A methionine on one of the target's helices lies beneath several nonpolar side chains of the starting binder. The target is a bacterial HTH MarR-type domain-containing protein, and the binder is a 63-residue, three-helix minibinder. All structures and binding effects described here are computed, not measured.

Target sequence: MVQHSGPKPDHPEFSELAESLFSLIHYRSSVQKKCARLGEMECRFLNLLACQEKPVQMNTLAELLGVSESRITRLVERMVKKGLVTKHRSAQDRRSWNVGISTQGLDANMNVSAVSMEVQSELMANLPEEEREAIYRCVKTYIETFHKILENKDAELENAN

Starting binder: MSIKEFYKDIVYANFGGSEKKFKNQLKNYLKLVKELKKQGDIEGYKKRLKRYKFLKKIKKYIQ

Predicted complex (target, then binder):
């Protein structure tokens, strides 16, 4: 195969970094799916419930996840069918539904959270000890900067419509 | 210095942004681990006990 001899990017190592970051994000999503057999929204939902001290009303869940009430209703129905959450009428208002996490749901959420912690801990342990803090700071700055730029771009596109 | 802050950050991200919530979830997880042993699910018990011990070590590390 003949390699193209045209102009090359000014910063080829930055392009390789960007591809590597995309690959890591994709791989992390695959690990979550294998760990809990759940999609990203289901994992977010389950983690949200696991972090609450008591069952949460349906409309509050819609607000917390930033989705419609109809989407929350369907999500809750799927999660109840999987045995990961419970749905009960509110004791204070029998027309309201409260959603809580089941024992199976707690276990599933803990599996995802623990695997995430294991990966992060193993990463830290495998970095050269003397470079760990500097690497952490550099990556944190990179991610925060990238996030800020994307937020600004998103706002620009929203306003242009 | 930063290592403790690093582990605090990832605990907060994974367990609802509070050490109290992390401690509560870990306590509830231990109950599940003990129940698996009582039911005779030895493989489920061993796997989750190892995980519990790992998370308990992290809890000590961030205190």
């Amino acid at each position: 195969m003949v390699q193209h001899s045209g102009p090359k990017p000014d910063h080829p190592e930055f392009s390789e970094l960007a591809e590597s970051l995309f690959s890591l994000i994709h791989y992390r999503s695959s690990v979550q799916k294998k760990c809990a057999r759940l999609g990203e929204m289901e994992c977010r939902f389950l983690n949200l419930l696991a972090c609450q001290e008591k069952p949460v009303q349906m409309n509050t869940l819609a607000e917390l996840l930033g989705v419609s009430e109809s989407r929350i209703t369907r999500l809750v129905e799927r999660m109840v069918k999987k045995g990961l959450v419970t749905k009960h009428r509110s004791a204070q208002d029998r027309r309201s539904w409260n959603v809580g996490i089941s024992t199976q749901g707690l276990d599933a959420n803990m599996n995802v959270s623990a695997v995430s912690m294991e990966v992060q801990s193993e990463l830290m342990a495998n970095l050269p000890e003397e470079e760990r803090e500097a690497i952490y700071r550099c990556v944190k700055t990179y991610i925060e900067t990238f996030h800020k730029i994307l937020e600004n771009k998103d706002a620009e596109l929203e306003n242009a419509n | 210095m930063s290592i403790k802050e690093f582990y605090k950050d990832i605990v907060y991200a994974n367990f609802g942004g509070s050490e109290k919530k992390f401690k509560n979830q870990l306590k509830n997880y231990l109950k599940l681990v003990k129940e698996l042993k009582k039911q005779g699910d030895i493989e489920g018990y061993k796997k989750r006990l190892k995980r519990y011990k790992f998370l308990k070590k992290i809890k000590k590390y961030i205190q």

That methionine is M117. The binder's first and third helices flank it, while its second helix reaches the target's A50 and C51. Each trial makes substitutions in the parent sequence, the best binder up to that point.

What does I3F do near the start of the first helix? It is predicted to boost binding. Isoleucine only grazes the target's M124, whereas phenylalanine rests against M124, L127 and R132, and its backbone hydrogen-bonds to E133. The larger ring probably fills space that isoleucine cannot reach. Some neighboring contacts shift, and I3F joins the parent sequence.

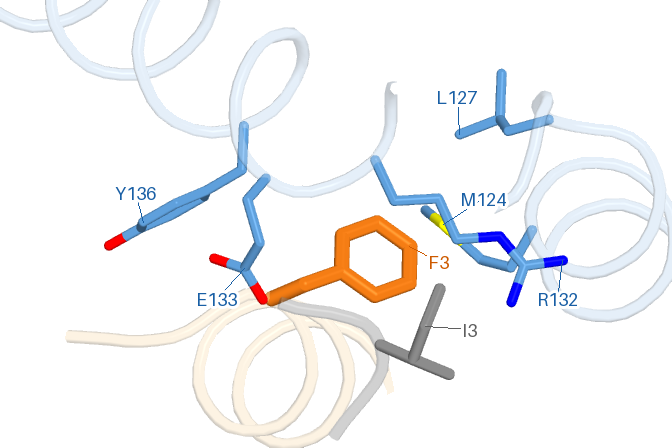
I3F near M124, L127, R132 and E133, with the old side chain gray, the new one orange and target residues blue. Here and below, any dashes link polar atoms that lie close in one sampled model; the description keeps to bonds found in a majority of the models.

How does I10L/G16A/L55V fare? The set is expected to reduce affinity and is dropped. Position 10 loosens against the target's Q120, and loop position 16 remains marginal. In the third helix, L55 lies against the target's M110 and M117, but the shorter valine only brushes M110 and A114. Lost nonpolar contact is a plausible cause, though no substitution is isolated.

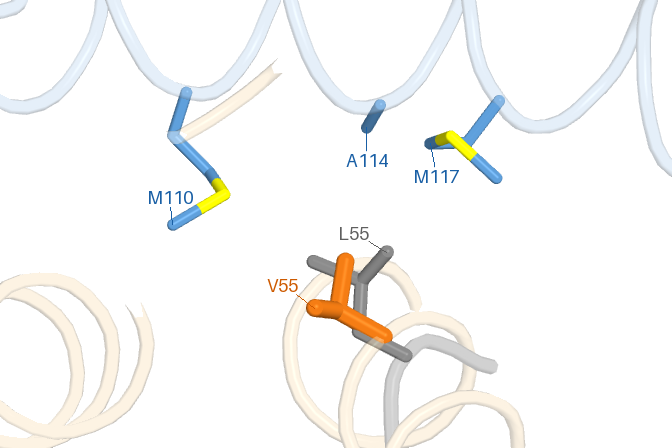
L55V beside the target's M110, A114 and M117.

What follows from K20R in the second helix? It is predicted to be tolerated, without gain, so K20 stays. Neither side chain keeps a lasting hold on the target, and the positive charge is conserved.

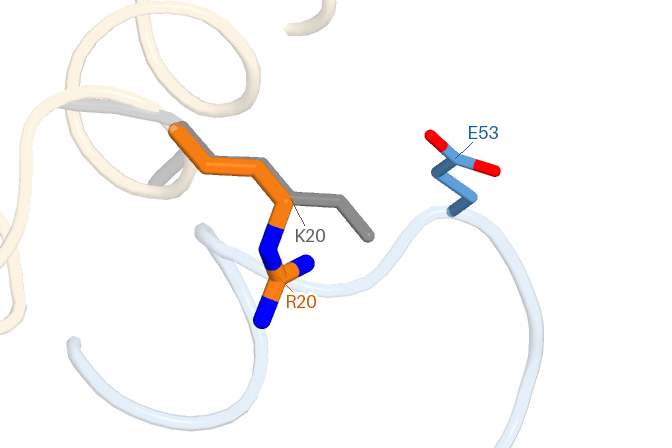
K20R with the target's E53.

What happens with Y29I, further along that helix? Binding is predicted to diminish, and tyrosine is kept. Both residues touch the target's M110, but with isoleucine the binder's F15 and L55 lose that methionine, even as its R48 picks it up. The ring may help organize the surrounding side chains.

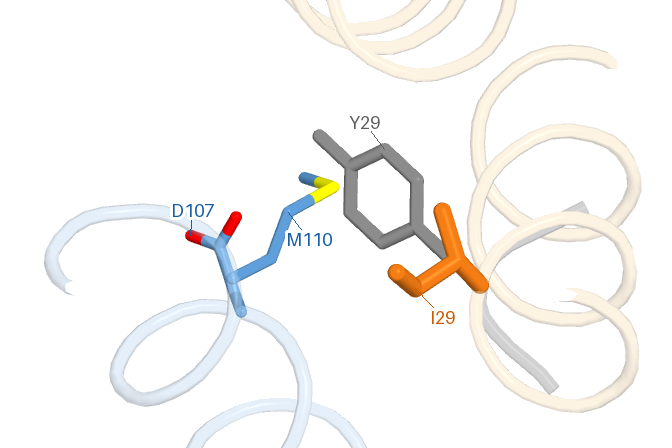
Y29I beside the target's D107 and M110.

What is the effect of F3Y/N14F/L32D? It is predicted to be severely damaging and is discarded. In the parent sequence, F3 meets the target's M124 and L127, N14 meets S113 and M117, and L32 meets T103, L106 and D107. The variant cannot be placed reliably, so its contacts are unknown. An aspartate near the target's D107 could be repelled, but any of the substitutions might be responsible.

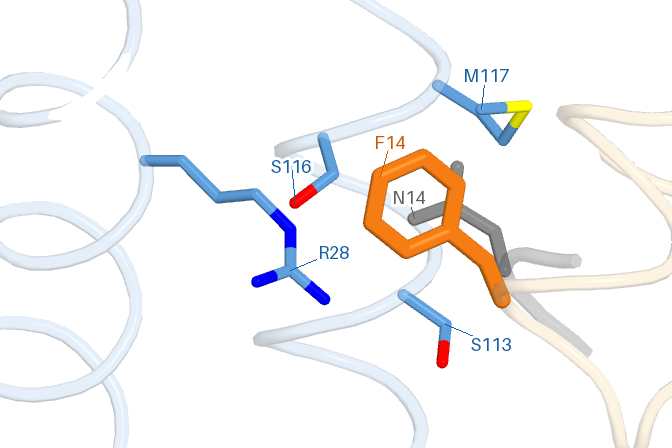
N14F with the target's R28, S113, S116 and M117.

How does F3Q compare? Affinity is expected to fall, so F3 remains. Glutamine makes no persistent contact where the ring met the target's M124, L127 and R132, and the binder's Y7 and V11 also leave M117. This single substitution suggests that nonpolar bulk at position 3 helps seat the first helix.

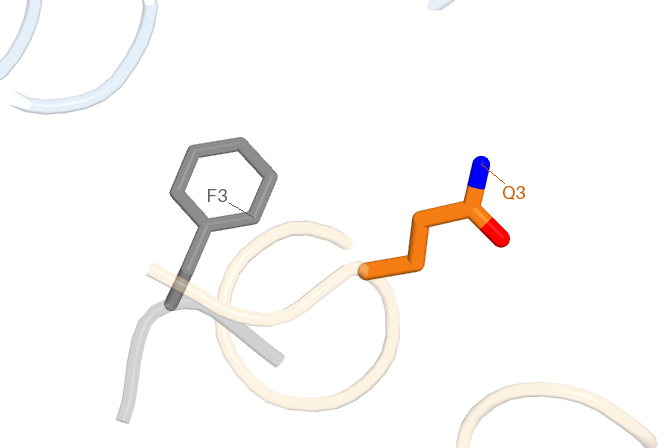
F3Q, with no target residue near enough to be drawn.

What comes of S2R/Y29L/I58Q? The combination is predicted to diminish binding and is not retained. Arginine forms a salt bridge with the target's E133 but also approaches the like-charged R137. Leucine at 29 still touches M110, while glutamine at 58 gives up isoleucine's contact with M117. Repulsion and lost nonpolar contact may together outweigh the new bridge.

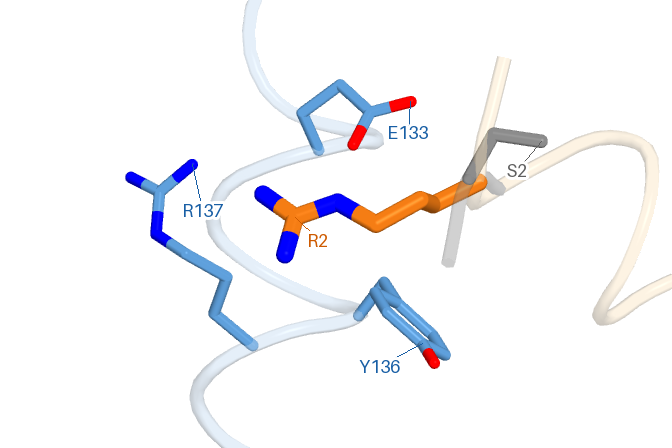
S2R among the target's E133, Y136 and R137.

What does R48F/F54G/L55P do in the third helix? It is expected to reduce affinity sharply and is set aside. Phenylalanine at 48 cannot keep arginine's salt bridge to the target's D107, although the binder's R51 takes up that pairing. Positions 54 and 55 both lose the target, including M117. Glycine and proline also tend to destabilize helices, so the fold may suffer too.

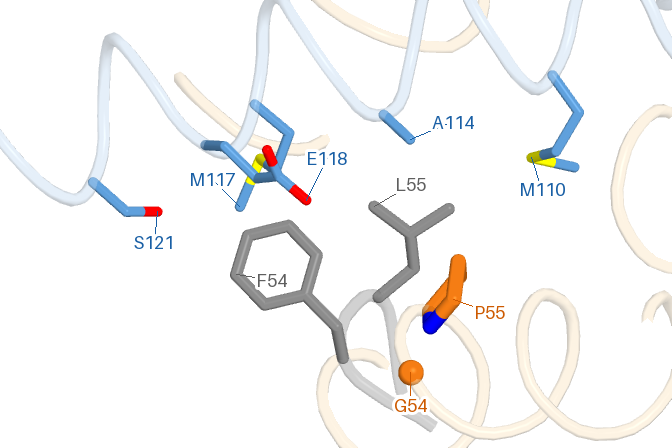
F54G and L55P opposite the target's M110, A114, M117, E118 and S121.

Where does I10F/F54Q/L55F leave the design? Predicted binding is about the same, and the parent sequence stands. Glutamine at 54 abandons the target's M117, E118 and S121. However, the ring at 10 adds S116 and M117 to its Q120 contact, and the ring at 55 covers M110, A114 and M117. Gains and losses may cancel; F54 appears dispensable in this combination.

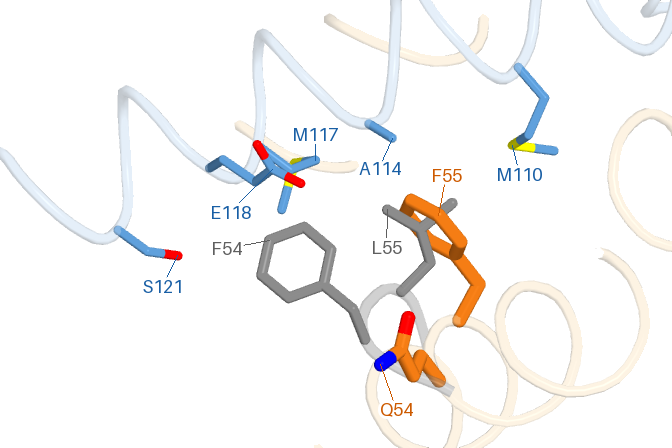
L55F and F54Q near the target's M110, A114, M117 and S121.

How does N24I/N28K affect the second helix? The pair is expected to enhance affinity and is carried forward. Isoleucine trades a hydrogen bond to the target's C51 backbone for close contact with C51 and E53. Asparagine at 28 bonds to the backbone of A50, whereas lysine reaches those of L49, A50 and Q52 while still touching L106. Its positive tip plausibly suits the carbonyl oxygens at this helix end, though the credit may be shared.

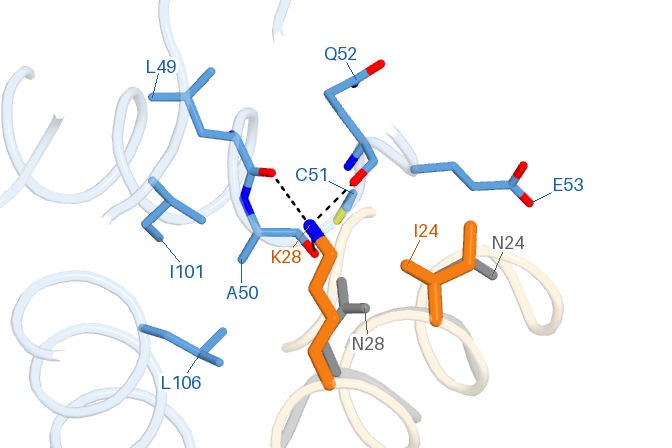
N28K and N24I beside the target's L49, A50, C51, Q52, E53 and L106.

What results from L32F/R48Q? A large drop in binding is predicted, and neither is kept. Phenylalanine retains the target's T103 and D107 but loses L106, and glutamine replaces the D107 salt bridge with a neutral hydrogen bond. Both trials that remove R48 fare very poorly, which hints that its charge matters, but neither changes it alone.

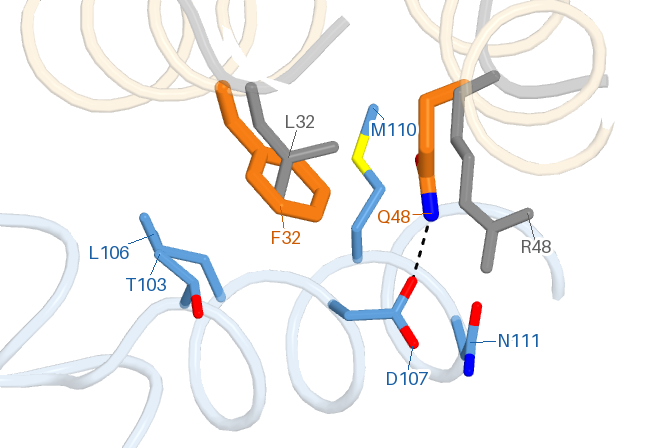
L32F and R48Q around the target's T103, L106 and D107.

What difference does S2L make? It is predicted to be neutral, so serine stays. Serine skims the target's E133, while leucine settles against M124. The contacts do not explain why this added nonpolar touch brings no gain.

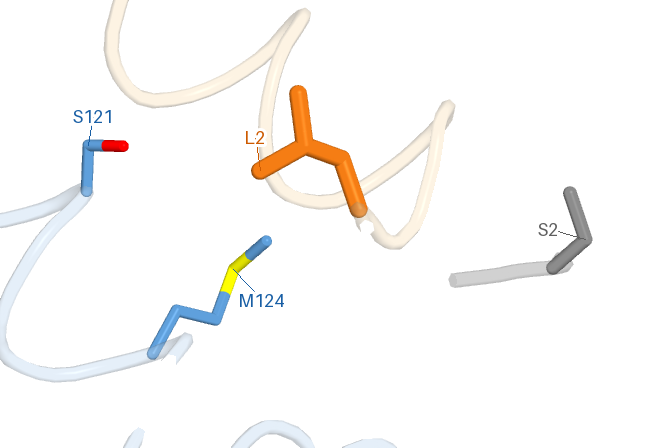
S2L near the target's S121 and M124.

How does M1P/S18T turn out? Affinity is expected to hold steady, and the pair is not adopted. Proline touches the target's Y136 as methionine does, and loop position 18 stays clear of the interface with either side chain.

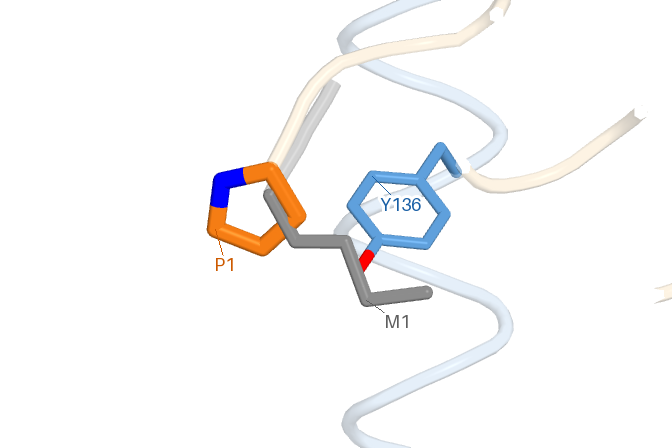
M1P beside the target's Y136.

What is the outcome of S2A/F15Q/K28E? It is predicted to be highly damaging and is left behind. Alanine touches the target's E133. Glutamine at 15 hydrogen-bonds to S113 but surrenders the ring's contacts with M110 and M117. Glutamate at 28 cannot donate hydrogen bonds to backbone carbonyls, and lysine's bonds to L49, A50 and Q52 vanish. Either loss could account for much of the decline.

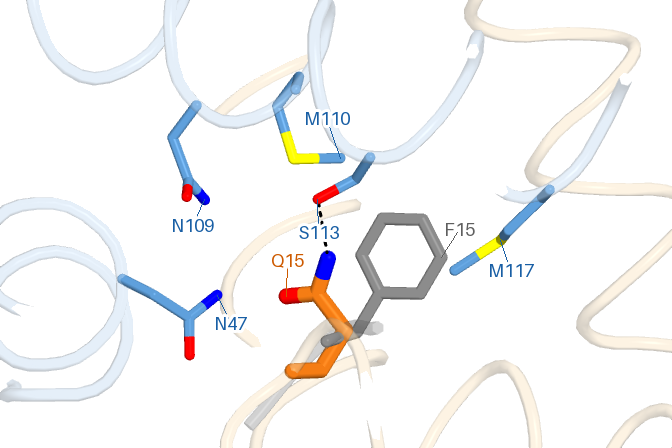
F15Q facing the target's M110, S113 and M117.

What does Q25F bring to the second helix? It is predicted to diminish binding, so Q25 is retained. Glutamine hydrogen-bonds to the target's N47 and N109 and lies against A50 and C51. Phenylalanine touches A50, L106 and M110 but cannot make those bonds, and first-helix contacts shift as well. This spot seems to prefer polar pairing over extra nonpolar surface.

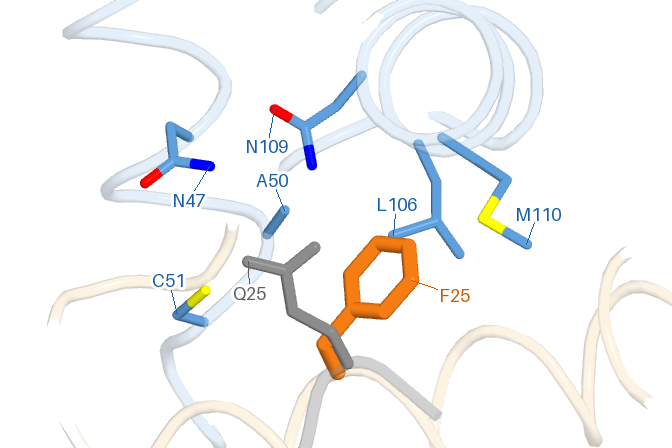
Q25F among the target's N47, A50, L106, N109 and M110.

How does F6L fare in the first helix? It is predicted to be tolerated and leaves the parent sequence unchanged. Leucine leans on the target's Y136 just as phenylalanine does, suggesting that this contact does not need a ring.

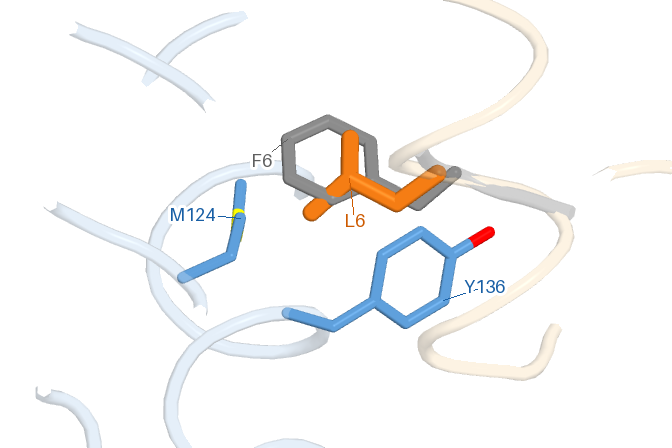
F6L with the target's M124 and Y136.

What happens with M1S/Y7F/N14E? The set is expected to enhance affinity and enters the parent sequence. Serine exchanges contact with the target's Y136 for a hydrogen bond to E133. Phenylalanine at 7 keeps M117 and M124 and adds S121. Glutamate at 14 turns a hydrogen bond with the target's R28 into a salt bridge, bonds to S113 and, through its backbone, to N47, and still touches M117. The charge pairing is an attractive explanation, but it is not tested alone.

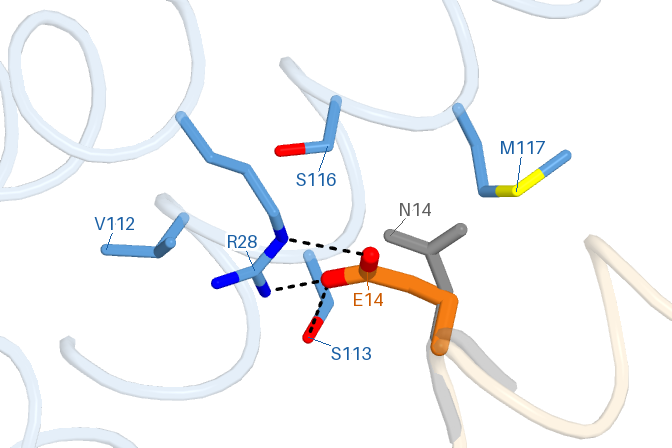
N14E beside the target's R28, S113 and M117.

The best design overall carries M1S/I3F/Y7F/N14E/N24I/N28K. It is predicted to bind far better than the starting binder, and its interface is modelled with confidence.

Final binder: SSFKEFFKDIVYAEFGGSEKKFKIQLKKYLKLVKELKKQGDIEGYKKRLKRYKFLKKIKKYIQ

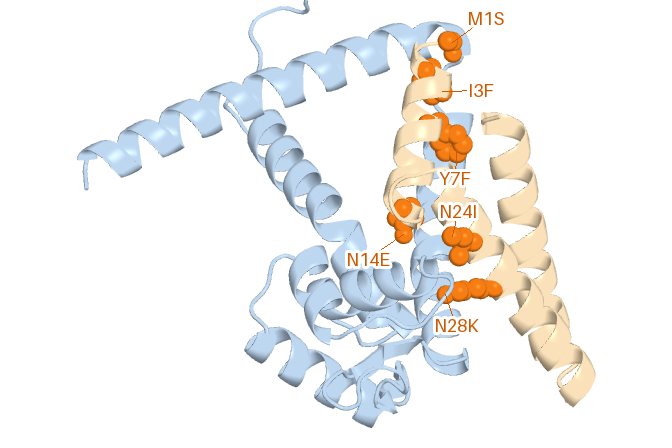
The final complex, with the target pale blue, the binder pale orange and side chains that differ from the start as orange spheres.

The predictions favor nonpolar cover over the target's M110, M117 and M124. Phenylalanine at binder position 3 has the most direct support, and Y29 does better than isoleucine. F7, I10, V11, F15, L32, F54, L55 and I58 complete the nonpolar face, although their individual contributions are unresolved.

Around that face, the predictions favor matched polar groups on the binder: Q25 for the target's N47 and N109 and, on evidence from combined substitutions, an acid at 14 for the target's R28, a lysine at 28 for the backbone around A50, and an arginine at 48 for D107. Positions 1, 2, 6, 18 and 20 accept some variation. The predictions disfavor glutamine at 3 and a ring at 25. Less certainly, they argue against glutamine at 15 or 58, acids at 28 or 32, removing the charge at 48, and glycine or proline where the third helix meets the target.